# Substitutions in a two-helix minibinder against a bacterial DinB-like protein

The surface covered on the target, a bacterial DinB-like domain-containing protein, was mostly helical. It ran from a patch of tyrosines and charged side chains near the N-terminus to a helix near the C-terminus, with loops at the margins. The 69-residue binder laid two helices and a short tail across it.

Target sequence: MKRPETGEFAEYYAKYIAKVPGTDVLSILESERLQMSRLFTGRSERDGNFRYAPGKWTIKEVLGHISDTERIFTYRTLRIARCDQTPLASFEQDDFVNNGGFAARALADLAEEFNAVRGASVALFRSFNDAAWSRRGVASQKEVTVRALGFITAGHQIHHRMVLEEQYFPAIPRA

Starting binder: MSELTRKLVKRLAETEMYLEDLRSEVFRVLYEEDLDEEGRADARSTIEFLYFWIDFLDKTIDRLEGDAQ

Predicted structure:
Amino acid sequence: MKRPETGEFAEYYAKYIAKVPGTDVLSILESERLQMSRLFTGRSERDGNFRYAPGKWTIKEVLGHISDTERIFTYRTLRIARCDQTPLASFEQDDFVNNGGFAARALADLAEEFNAVRGASVALFRSFNDAAWSRRGVASQKEVTVRALGFITAGHQIHHRMVLEEQYFPAIPRA
Amino acid sequence: MSELTRKLVKRLAETEMYLEDLRSEVFRVLYEEDLDEEGRADARSTIEFLYFWIDFLDKTIDRLEGDAQ
Repeated sequence: MKRPETGEFAEYYAKYIAKVPGTDVLSILESERLQMSRLFTGRSERDGNFRYAPGKWTIKEVLGHISDTERIFTYRTLRIARCDQTPLASFEQDDFVNNGGFAARALADLAEEFNAVRGASVALFRSFNDAAWSRRGVASQKEVTVRALGFITAGHQIHHRMVLEEQYFPAIPRA
Repeated sequence: MSELTRKLVKRLAETEMYLEDLRSEVFRVLYEEDLDEEGRADARSTIEFLYFWIDFLDKTIDRLEGDAQ
């Protein structure tokens, strides 16, 4: 499979695609599933409620956002791969986080949800043949290919893993 | 979208990615180097500047592309 080219995605998503090395999206998704699992292993519930500054999401909210966004992106891949030409709606990520109830959920539960969501994503993507990967649809009024959405799904999660590793976990006060 | 606008959006996206990389480098310096208090304050101020401009670029790209999300 080749990398998405100009015209396969809105430039807004270039930043996520850039975080994906190479072309083996499935291998990267599986490797990232393990890295995300390791990142949350041994993390306390208190860590989950940490935000590094006022107005920023908590770690729980970042994790919930990753799962919600992956569900949206893979929903788009499903419909487009099935030759459904229905224009697909945008979504408001802040509204999803604000109404997600993530603070009331255990960090371990949110991590388990992500693992399950990623498992479903991989199973779906593994089923796609070359024709499916090349199919084009419309999401948020912009043309996008299934291939681009696959890279965007991986890159978006990688982006947030890096945010957690660089900006959140090092900033947590030590007990 | 015009060819000129498309070239601008691409340049803005490249710039945003560069600033994100710079932010990562400043965080690494903040947490891994033995900075004095003034150096730590400068690093933190640089991070706040980068957050502001990355967010600005992100929103500008989105508007110029007609709300891509």

The structures and every effect on binding described here were computed, and none was measured. Each candidate carried one substitution and was compared with the template, meaning the best design up to that point.

## Y51I

Y51I against the starting template gave a large advantage in predicted binding to the template. On binder helix 2, Y51 had packed against target Y52 and Q167 and hydrogen-bonded to both. With isoleucine, the binder could not be placed reliably. A branched hydrocarbon cannot make those hydrogen bonds, so the site probably needed a polar group with some reach.

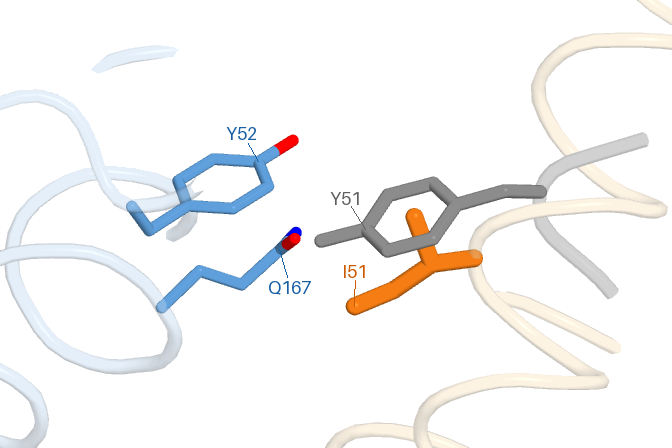
Y51I beside target Y52 and Q167, with the old side chain in gray, the new one in orange and target residues in blue. Throughout, dashed lines are the polar contacts of just the one model drawn; the text follows the consensus of the predictions, so the two can differ.

## D62M

The modelled interface after D62M was much more stable, and this candidate became the template. Both aspartate and methionine at this helix 2 position lay against target Y12, but a nonpolar side chain can cover an aromatic ring without the cost of desolvating a carboxylate, which may explain the gain. The binder's tail also adjusted: A68 settled against target Y13, and Q69 exchanged its packing on target Y12 for a hydrogen bond to target Q93.

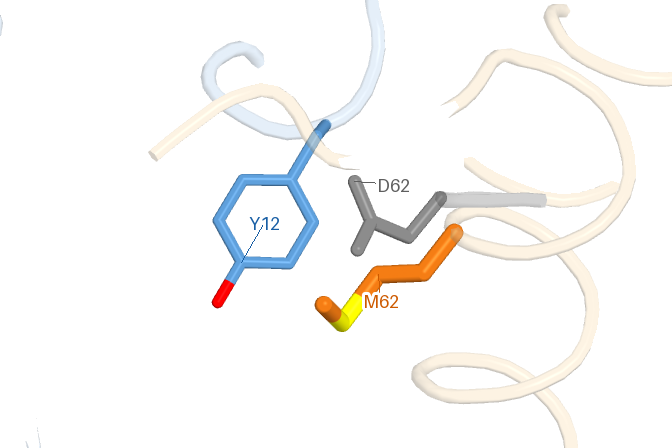
D62M next to target Y12.

## D58Y

With D58Y, the predicted affinity for the target fell sharply. Binder D58, one turn from M62, had formed a salt bridge with target K15, and the candidate had no dependable bound arrangement. The substitution removed a charge and added a large ring. Crowding seemed a plausible cause, although this candidate alone could not separate the two effects.

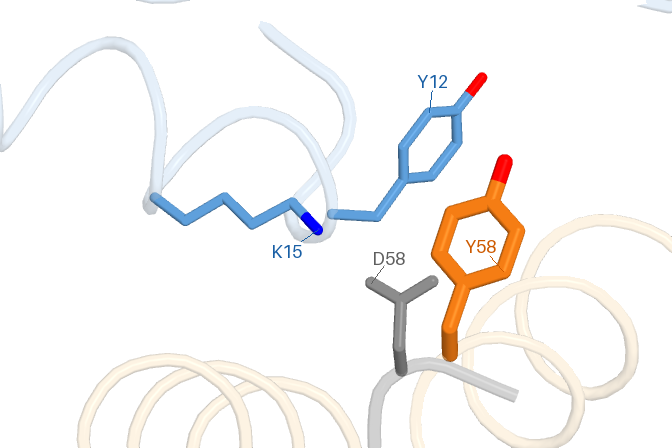
D58Y with target Y12 and K15.

## S24K

Between S24K and the template, predicted binding strongly favored the template. The small hydroxyl of S24, on binder helix 1, had hydrogen-bonded to target E166. Lysine might in principle pair with that glutamate, yet no convincing complex emerged. Its length, its charge or both may have been a poor fit.

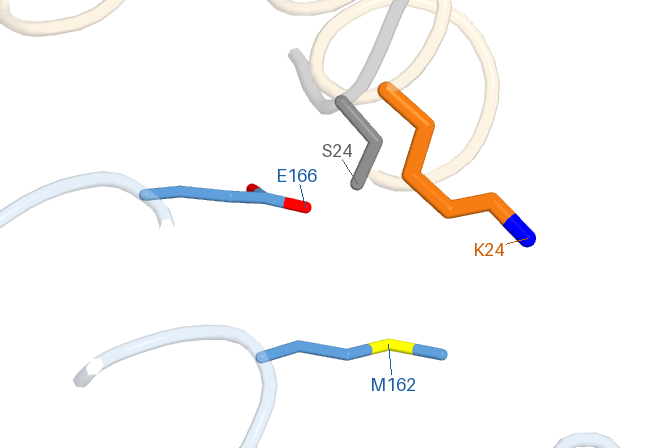
S24K near target M162 and E166.

## M17A

After M17A, the interface was predicted to be far less stable. M17 had reached from binder helix 1 to rest on target A14 and K15, and without it the binder's placement became uncertain. Alanine's methyl group was presumably too short to supply the same nonpolar cover.

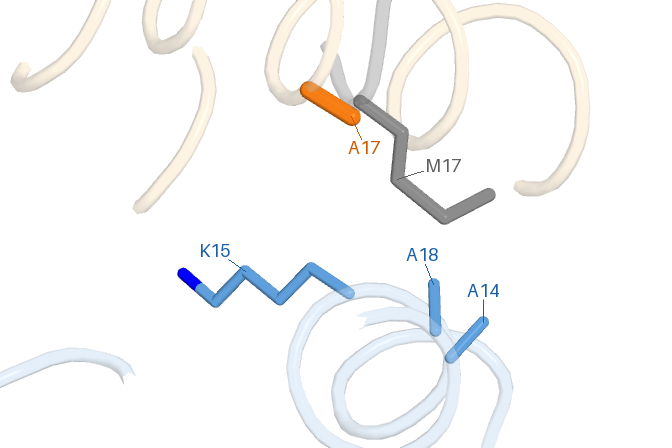
M17A facing target A14, K15 and A18.

## S24R

With S24R, the expected affinity fell. The arginine lay along target M162 and E166, but it gave up the serine's hydrogen bond and brought a positive charge close to target K19. A new salt bridge from binder R23 to target E166 and some repacking of the tail did not make up the difference. Together with S24K, this suggested that long, positive side chains were ill suited here, perhaps because K19 repelled them.

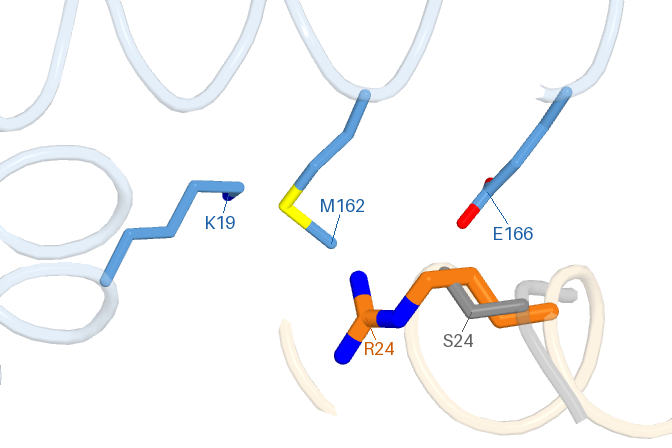
S24R among target K19, M162 and E166.

## Y51E

Y51E against the template gave the advantage in predicted binding to the candidate, and Y51E/D62M was carried forward. In the D62M template, binder Y51 had engaged only target Q167. Glutamate instead packed against target Y52, hydrogen-bonded to it and formed a salt bridge with target K56. That polar pairing, unavailable to isoleucine, probably accounted for the improvement.

Helix 1 contacts shifted too. Binder F27 met target Y52, while binder R23 touched target Q167 and binder Y31 bonded to its backbone. In exchange, binder M17, E20 and F27 lost their respective contacts with target A14, K19 and E166.

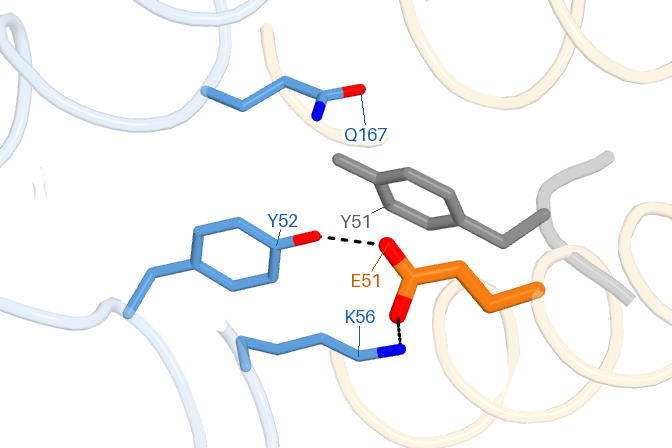
Y51E with target Y52, K56 and Q167.

## D58G

The modelled interface after D58G was about as stable as before, so the template was kept. Binder D58 had packed against and hydrogen-bonded to target Y12, besides pairing with target K15, whereas glycine only grazed Y12. Binder E16 gained packing on K15, and binder K10 and Q69 shed some contacts. The aspartate's interactions thus appeared dispensable, which pointed to bulk as the likelier trouble with D58Y.

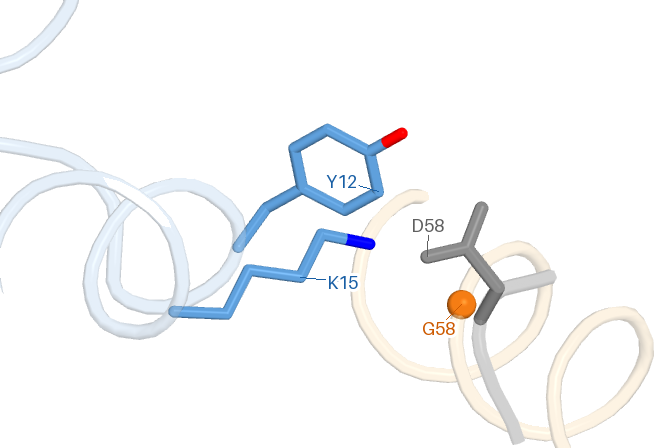
D58G beside target Y12 and K15.

## V9N

With V9N, the computed affinity dropped steeply. V9, early in binder helix 1, had rested against target E11, and the asparagine candidate found no trustworthy position on the target. Glutamate has a nonpolar stem that valine can cover, and an amide may have done this poorly. Asparagine is also a weak helix former, which could have contributed.

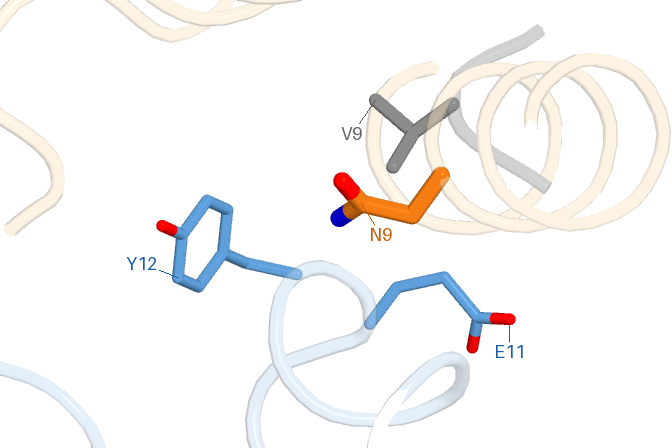
V9N laid onto the template's pose, near target E11 and Y12.

## F27R

Compared with F27R, the template held a large advantage in predicted binding. The ring of binder F27 had spanned target Y52 and Q167. Arginine lay against target E166 and Q167 and hydrogen-bonded to the latter, but it no longer touched Y52. One turn along helix 1, binder Y31 also lost its hold on Q167. Although binder A68 gained a backbone bond to target S140, the new polar contacts were apparently a poor trade for aromatic packing.

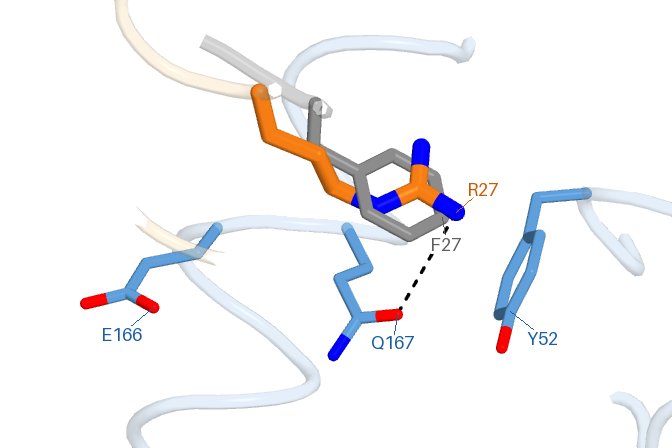
F27R with target Y52, E166 and Q167.

## M62L

After M62L, the interface was predicted to be roughly as stable as the template's, and methionine stayed. Leucine covered target Y12 as methionine had, with no contact changes elsewhere. This supported the idea that the benefit of D62M came from nonpolar character and did not depend on the sulfur.

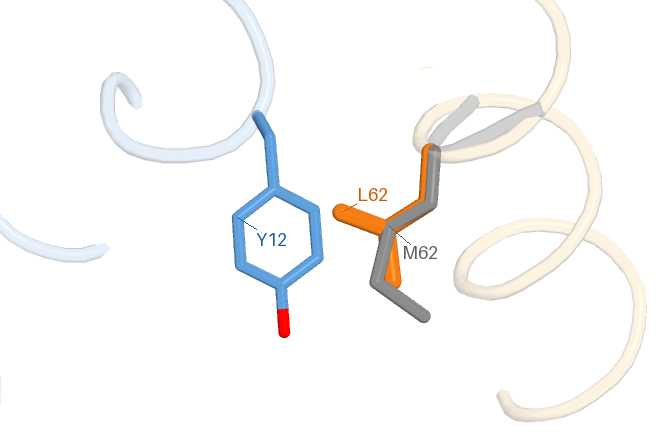
M62L against target Y12.

## A13V

With A13V, the predicted affinity rose, and A13V/Y51E/D62M became the template. On binder helix 1, between V9 and M17, alanine had scarcely reached target E11, whereas valine packed against it. The two added methyl groups probably filled spare room at the interface. The only contact lost was between binder Q69 and target F91.

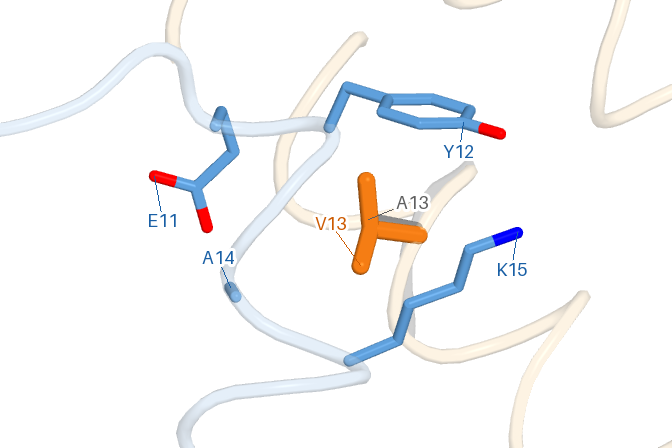
A13V among target E11, Y12, A14 and K15.

## K10Q

K10Q against the template was a tie in predicted binding, and lysine was retained. K10, on binder helix 1, had leaned on target E11. Glutamine only brushed that residue, and binder V13 lost its packing there as well. The contacts did not explain why these losses cost so little, which left some doubt about the packing explanation for A13V.

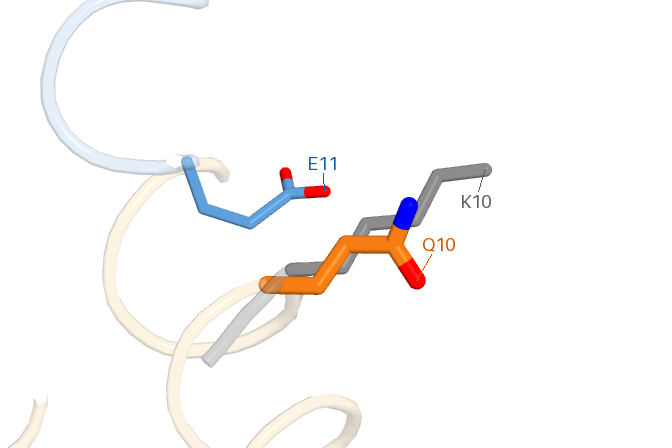
K10Q next to target E11.

## K10R

The computed interface after K10R was about as stable as before, leaving the template unchanged. Arginine formed a salt bridge with target E11 in place of the lysine's packing, while binder V13 again lost its contact with E11. The changes may have cancelled, or the ion pair may have been worth little, as is common where water competes for charges.

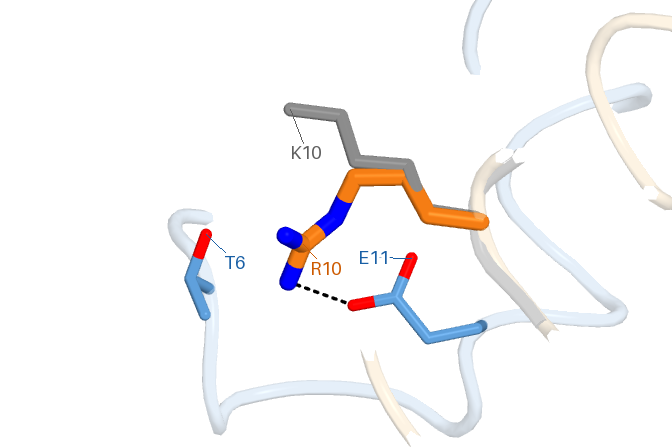
K10R with target T6 and E11.

## Y31E

With Y31E, the expected affinity fell. Late in binder helix 1, Y31 had covered target Q167, P170 and A171 and hydrogen-bonded to the Q167 backbone. Glutamate made no lasting contact with the target, and binder F27 slipped from target Y52 toward E166. Binder E20 and E51 gained polar contacts with target K19 and Q167, respectively, but these seemingly could not replace a broad ring with a hydrogen-bond donor at its tip.

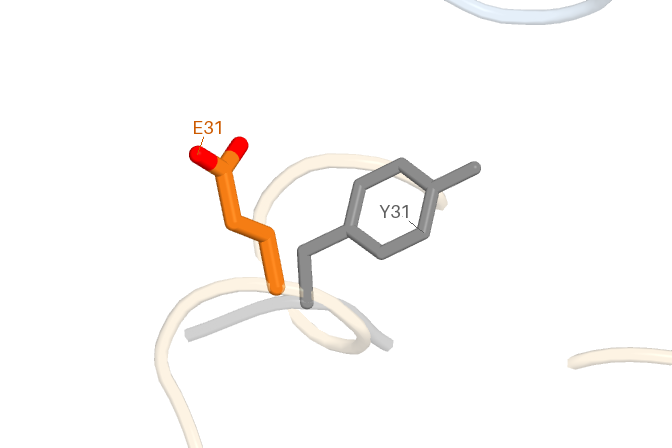
Y31E with the template laid onto the candidate's pose, and no target residue close enough to be drawn.

## The final template and what the target favored

The best design overall was A13V/Y51E/D62M. It was predicted to bind far better than the start, and its interface was modelled with confidence.

Final binder: MSELTRKLVKRLVETEMYLEDLRSEVFRVLYEEDLDEEGRADARSTIEFLEFWIDFLDKTIMRLEGDAQ

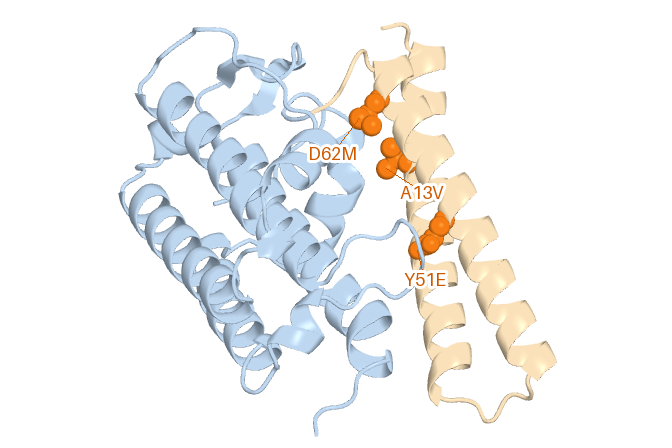
The whole final complex, with the target in pale blue, the binder in pale orange and the A13V/Y51E/D62M side chains as orange spheres.

Over the target's N-terminal patch, the predictions favored nonpolar binder side chains, even opposite charged residues: valines at 9 and 13 by target E11, methionine at 17 on target K15, and methionine or leucine at 62 on target Y12. Toward the target's C-terminal helix and the Y52 loop, they favored the binder's aromatic F27 and Y31, a small hydroxyl at 24 for target E166, and glutamate at 51 to engage target Y52 and K56.

Binder position 10 accepted lysine, glutamine or arginine, and position 58 accepted aspartate or glycine. Other binder contacts, including those of E16, R23, I61, E65 and the tail, were never tested by substitution. The predictions argued against a bulky ring at 58, long positive side chains at 24, isoleucine at 51, a polar amide at 9, truncation at 17, and charged replacements for the rings at 27 and 31.